A phenylalanine, set beside a proline in a loop, marked the site on the target, a DUF427 domain-containing protein. All structures and effects described here came from computational prediction, and none was confirmed by experiment.

Target sequence: MGVIIREKNSGTPLAEAVAGRGLLTYEGNLYYDSRLVNHQVLRMSDRTYTCPFKGTCRWVDFVDPQGQLVQDVAWVYADPKTGHEAIKDRFGFYAGSRGATRQDDPR

Starting binder sequence: SLEEIKKIAATLRKKFEKVKKEKGLKDSSPVVKKLEQYLTLLENVPPPATETDIKKAIKLTKELLEEQ

In silico complex, binder last:
């Protein structure tokens, strides 16, 4: 049983954690170990978001083999502020169906 | 809810502008920069912002304004 995040339109899997291994739920969002994400279709962008508390993350885009682009499907905090070290270098996704992604019902 | 957050942000923005003028606080000061960051978060509610972030920004804005 896995916790799967998919790109909303294509259904392409972006991340999966079998039995929750390598997945951290943090402040209501899902943070996957970088080894669990589908790097073939994910590209780190130069766009950022700066949280006053957690620090600056970079947005991650979806690019399929045909070159279709969906922006901001995930985010990464490379250098989180003190107290938020647990999310360092993990790929963050919204839980449930929000923005450009959806979480599979594992049942 | 998003509407409730926007109402709170508007109220705190008005109080911030009033305090800034009354106390002669400069835009370059650390306290003004912090307040601007928190209010910007509350006014825009960017997608990665969590309920924890929003509650914290509200609390800290109120505390900083009281301290002035």
């Amino acid at each position: 049983m896995g916790v799967i995040i998919r790109e909303k339109n294509s259904g392409t899997p972006l991340a999966e954690a079998v039995a929750g291994r390598g997945l951290l739920t943090y402040e209501g969002n899902l943070y996957y170990d970088s080894r669990l994400v589908n790097h073939q279709v994910l590209r780190m962008s130069d766009r950022t978001y700066t949280c006053p508390f957690k620090g600056t993350c970079r947005w991650v885009d979806f690019v399929d083999p045909q070159g279709q682009l969906v922006q901001d499907v995930a985010w990464v905090y490379a250098d989180p502020k003190t107290g938020h070290e647990a999310i360092k270098d993990r790929f963050g996704f919204y839980a449930g169906s929000r923005g450009a992604t959806r979480q599979d019902d594992p049942r | 809810s998003l509407e409730e957050i926007k109402k709170i942000a508007a109220t705190l923005r008005k109080k911030f502008e009033k305090v800034k003028k009354e106390k002669g606080l400069k835009d370059s000061s650390p306290v003004v920069k912090k307040l601007e960051q928190y209010l910007t978060l509350l006014e825009n509610v960017p997608p990665p912002a969590t309920e924890t972030d929003i509650k914290k920004a509200i609390k800290l804005t109120k505390e900083l304004l009281e301290e002035q």

The binder began with Y38 and L41 of helix 2 against target P52, while Y38 and helix 3 residues D53, K56, A57 and L60 gathered around target F53. The loop between these helices, including P46, P47 and P48, ran along target Y49, W59, Y94 and R98. Binder T50 and T52 met target E27, and binder D53 formed a salt bridge with target K54. Each design was made from, and compared with, the best design so far, and all mutations were in the binder.

L41Y/K56W greatly reduced predicted binding. L41 had packed against target P52 and K56 against target F53, but the mutant could not be placed with confidence. Either larger ring may have crowded this target loop.

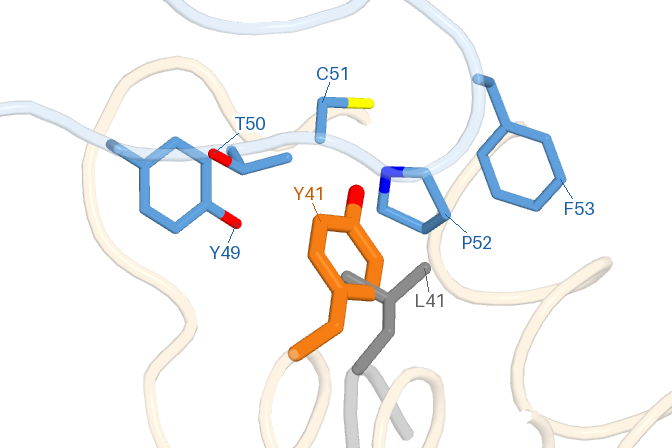
L41Y near target Y49, P52 and F53, with the old side chain gray, the new one orange and target residues blue. In every panel, a dashed line is a polar contact in that particular model; the description keeps to bonds found in a majority of the models.

K33Q came out ahead in the prediction and was carried forward. Neither side chain made steady contact with the target from this helix 2 position, so the contacts did not explain the gain.

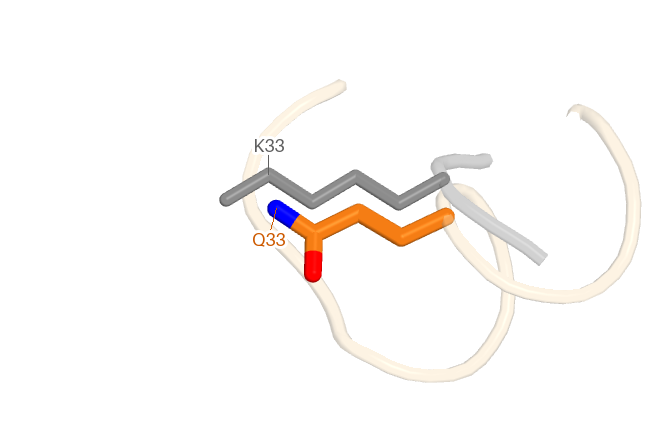
K33Q, with no target residue close enough to be drawn.

K56Q left predicted binding essentially unchanged and was not kept. Glutamine lay against target F53 as lysine had, suggesting that a flexible chain could serve here without a positive charge.

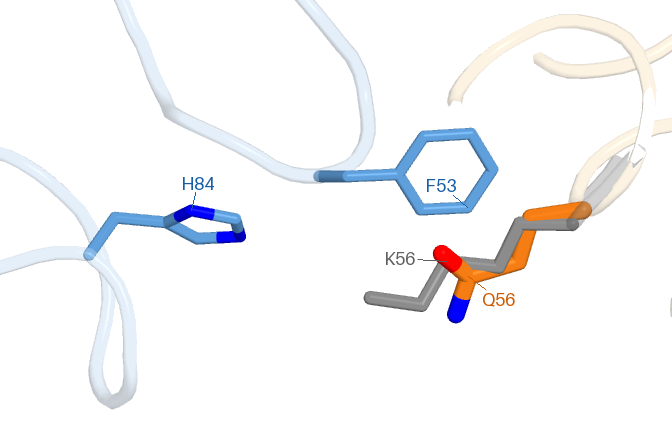
K56Q beside target F53 and H84.

K56I was predicted to impair binding severely. The lysine's packing on target F53 gave way to an uncertain complex. Isoleucine branches close to the backbone, which may have suited the helix or the neighboring ring less well than lysine or glutamine did.

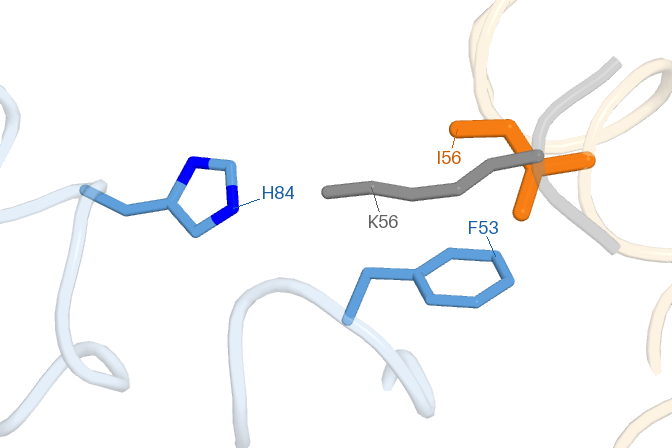
K56I beside target F53 and H84.

T50S/K56Q fell far behind in the prediction. S50 kept the hydrogen bond and packing with target E27, and Q56 stayed on target F53. Binder P47 and P48 gained aromatic contacts, but the P47 backbone lost its hydrogen bond to target R98. Since K56Q alone had been neutral, T50S or the combination was the likely cause.

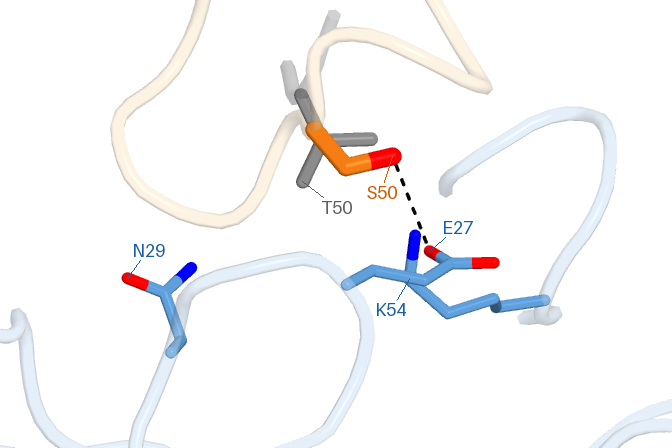
T50S near target E27, N29 and K54.

With P48W, predicted binding dropped sharply. P48 had nestled against target Y49 and W59, whereas the tryptophan variant found no reliable placement. A compact ring that also stiffened the loop probably fitted better than a bulky one.

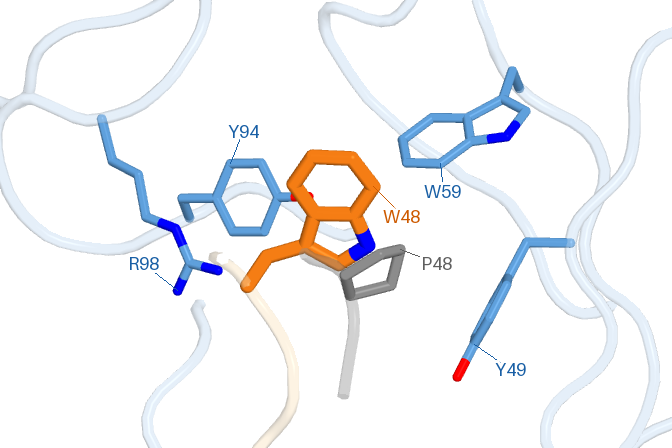
P48W laid onto the earlier design's pose, near target Y49, W59, Y94 and R98.

L2I/D27P/T50S greatly reduced predicted binding. I2 in helix 1 only grazed target R98, binder loop position 27 stayed clear of the target, and S50 still bonded to target E27. Again the binder's P47 and P48 gained packing while the bond from P47 to target R98 disappeared, hinting at an unfavorable shift of the loop.

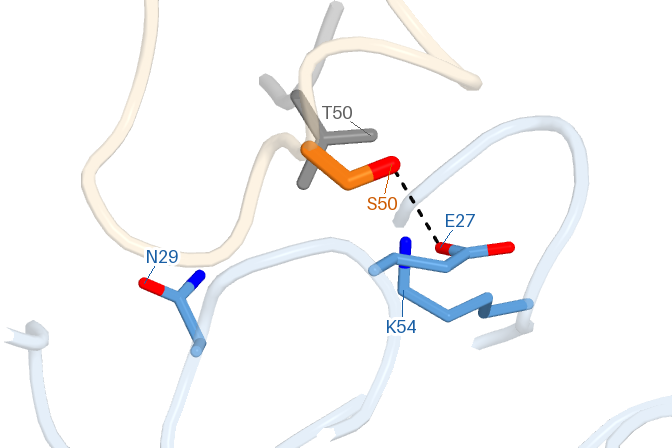
T50S near target E27, N29 and K54.

L2I/P47L/T50S improved predicted binding, and all three mutations joined K33Q in the best design so far. Where P47 had hydrogen-bonded to target R98, L47 packed against both R98 and Y94. Binder I2 also packed on R98, and the backbone of binder V45 now supplied a bond to it. S50 stayed on target E27, and P48 reached target W75. The difference from the preceding design was having P47L and lacking D27P, and either could have mattered.

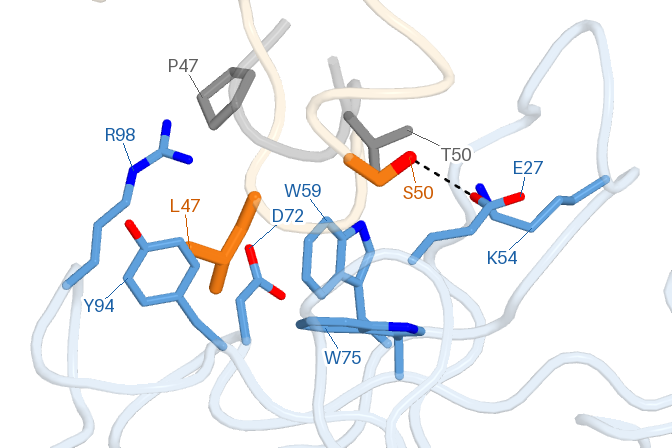
P47L and T50S among target E27, K54, W75, Y94 and R98.

P48D/K56Q/K62I came out far behind in the prediction, with no dependable complex. P48 had sat among target Y49, W59 and W75, where burying an aspartate would probably be costly. K56 had touched target F53 and K62 had made no steady contact, but the mutations' shares could not be separated.

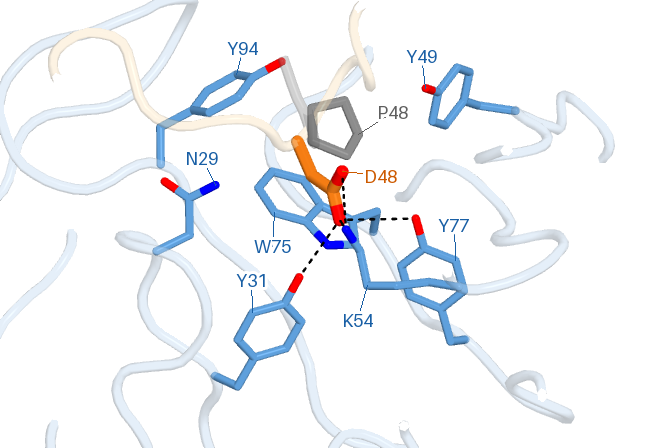
P48D near target Y49, K54, W75 and Y77.

K56Y was predicted to weaken binding greatly. Tyrosine still packed on target F53, and the L47 backbone gained a bond to target Y94, but V45 lost its bond to target R98. Accommodating the rigid ring may have displaced the binder.

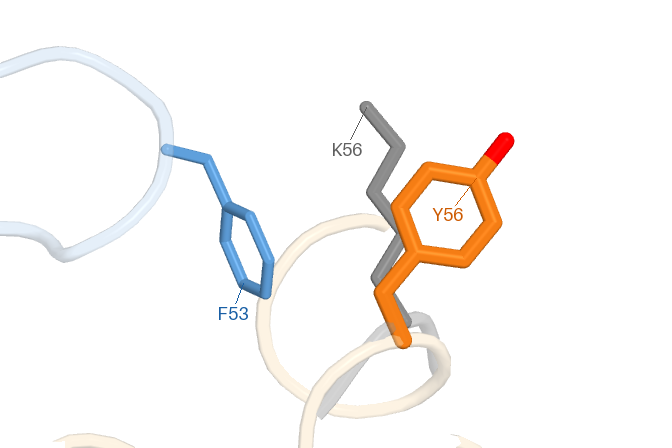
K56Y beside target F53.

For S50K/T52N, predicted binding was heavily reduced. Binder S50 and T52 had both packed on target E27, with S50 also hydrogen-bonding to it, and the mutant's position was uncertain. A lysine might have paired with the glutamate, but any such benefit did not rescue this pair of changes.

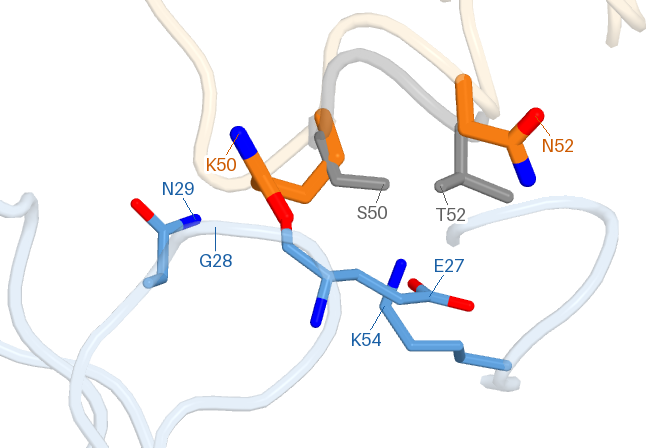
S50K and T52N near target E27, G28, N29 and K54.

Q37G/P48L/K56H landed far behind in the prediction. Position 37 still only brushed target P52, L48 met the same aromatic residues as proline, and H56 stayed on target F53, but the bond from V45 to target R98 was lost. Glycine in a helix and the loss of a loop proline could both have loosened the binder.

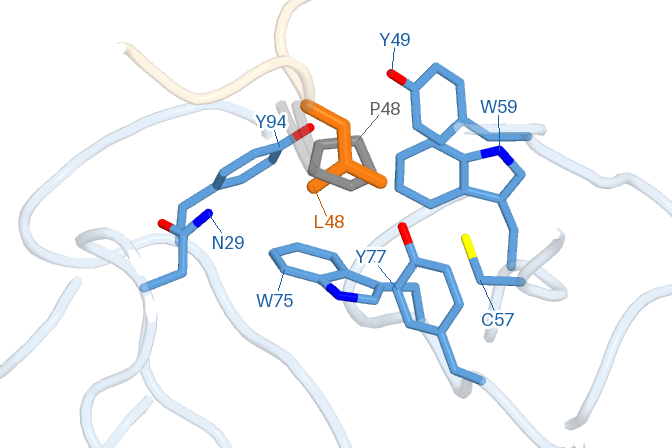
P48L among target Y49, C57, W59 and W75.

P46N/L47Q was predicted to impair binding badly. P46 had packed on target Y49, and L47 on target Y94 and R98. Both new residues made backbone hydrogen bonds to Y94, and Q47 moved onto Y49. These polar replacements apparently did not make up for the lost nonpolar packing.

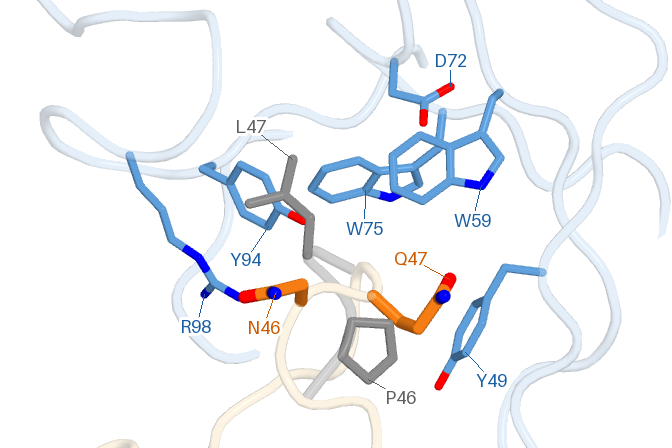
P46N and L47Q near target Y49, W59, Y94 and R98.

Q37V/S50N/A57Y cut predicted binding steeply and left the arrangement of the chains unclear. Q37 had scarcely reached target P52, S50 had bonded to target E27, and A57 had rested on target F53. Tyrosine may have been too large for alanine's space, though it was not tried alone.

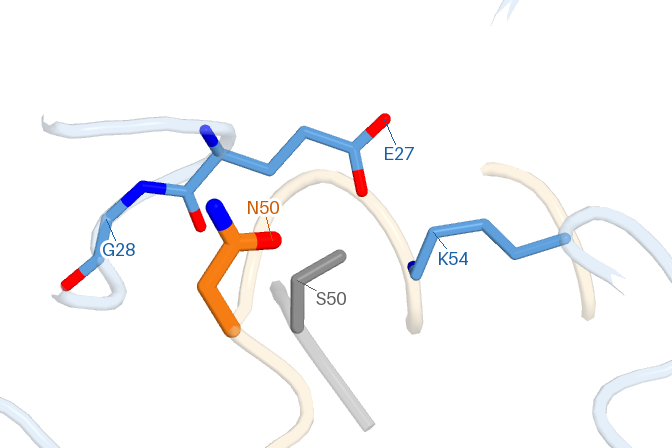
S50N laid onto the earlier design's pose, near target E27, G28 and K54.

L47P, a return to the starting residue, greatly reduced predicted binding. Proline packed on target W59 and Y94 and made a backbone bond to Y94, but leucine's packing on target R98 vanished, as did the bond from V45 to R98. This single reversal showed that leucine mattered in this background, plausibly by helping seat the loop against the arginine.

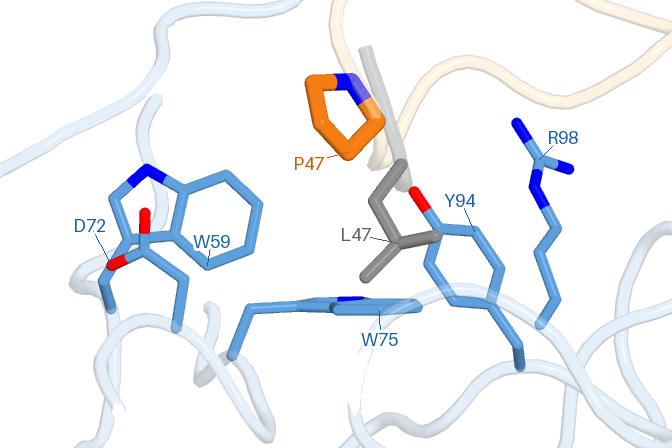
L47P near target W59, W75, Y94 and R98.

P48A/K56R came out behind in the prediction, though not drastically. A48 retained contact with target Y49, W59 and W75, and R56 with target F53. Alanine's smaller surface and freer backbone may have cost something, but arginine could also have contributed.

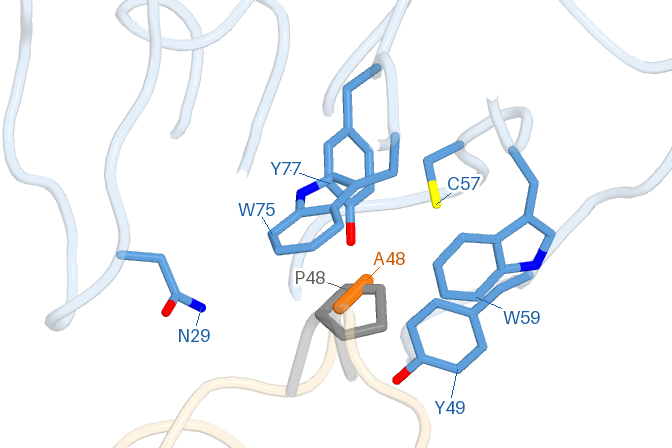
P48A among target Y49, C57, W59 and W75.

S50G/E51T was predicted to improve binding and became the best design so far. G50 gave up serine's hydrogen bond and only skimmed target E27 and K54. Position 51 in helix 3, previously without steady contact, now packed on E27 and bonded to its backbone through both main chain and side chain. Binder L47 and P48 gained backbone bonds to target N29 and K54, respectively, and P48 also packed on target C57. Glycine may have let the loop settle closer, while threonine removed a negative charge near E27; neither was tested alone.

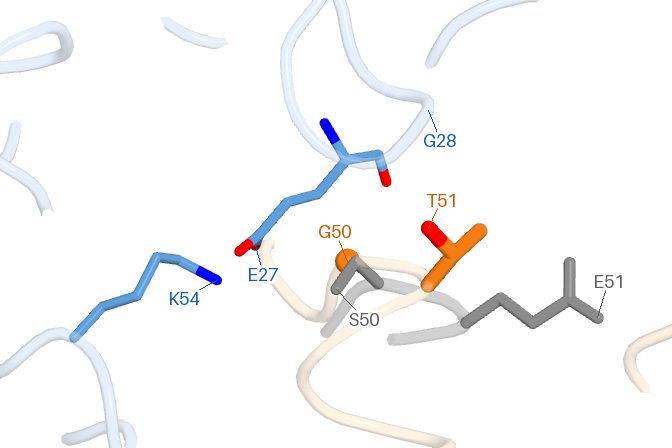
S50G and E51T near target E27, G28 and K54.

L41R sent predicted binding far down. Leucine had covered target P52, and with arginine no convincing complex emerged. A long, charged side chain was probably a poor partner for that nonpolar ring.

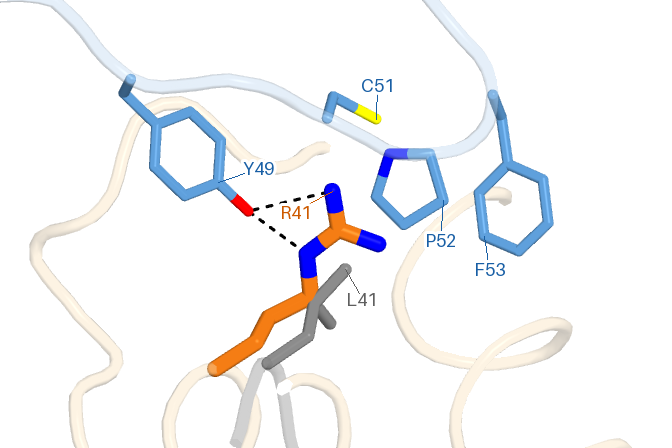
L41R near target Y49, C51, P52 and F53.

L47W/G50N/K56V was predicted to impair binding severely, and the binder could not be reliably positioned. L47 had been packed among target W59, W75, Y94 and R98, G50 had skimmed target E27 and K54, and K56 had lain on target F53. Added bulk in the loop, or valine's isoleucine-like branching, could have been responsible.

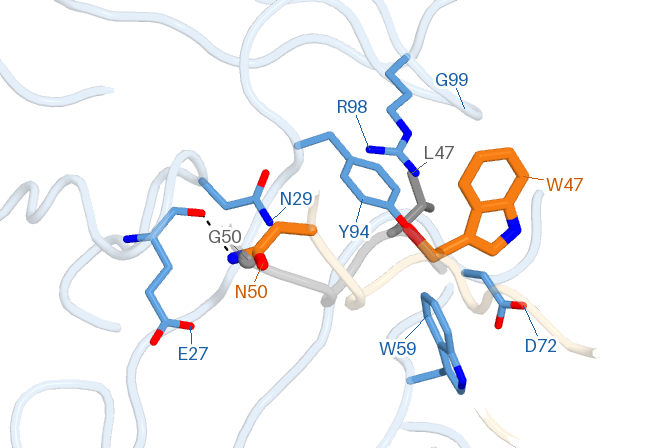
L47W and G50N near target E27, N29, W59, Y94 and R98.

The best design overall was the one reached with S50G/E51T. It carried L2I/K33Q/P47L/T50G/E51T relative to the start and came out far ahead of it in the prediction, with a confidently modelled interface.

Final binder sequence: SIEEIKKIAATLRKKFEKVKKEKGLKDSSPVVQKLEQYLTLLENVPLPAGTTDIKKAIKLTKELLEEQ

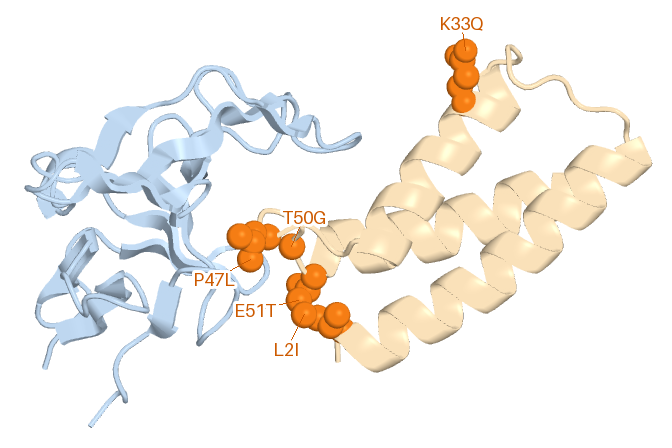
The final complex, with the target pale blue, the binder pale orange and side chains that differ from the start as orange spheres.

The predictions favored a binder loop fitted closely to the target's aromatic residues, with leucine at 47 against W59, W75, Y94 and R98, and proline at 48 against Y49, C57, W59 and W75. Backbone hydrogen bonds from binder positions 45, 47 and 48 to target R98, N29 and K54 accompanied this packing. At target E27, they favored glycine at binder 50 paired with threonine at 51. Target P52 and F53 were best served by leucine at binder 41 and a slender, flexible lysine or glutamine at 56, supported by Y38, D53, A57 and L60, whose individual roles went untested.

The changes to avoid, on these predictions, were arginine at binder 41, a return to proline at 47, tryptophan at 48, and isoleucine or tyrosine at 56. Other replacements of P48, and larger polar residues at 50, fared poorly too, though only in combinations. Extra contacts did not by themselves improve predicted binding, and every design that gave up the backbone bond to target R98 without replacing it came out far behind.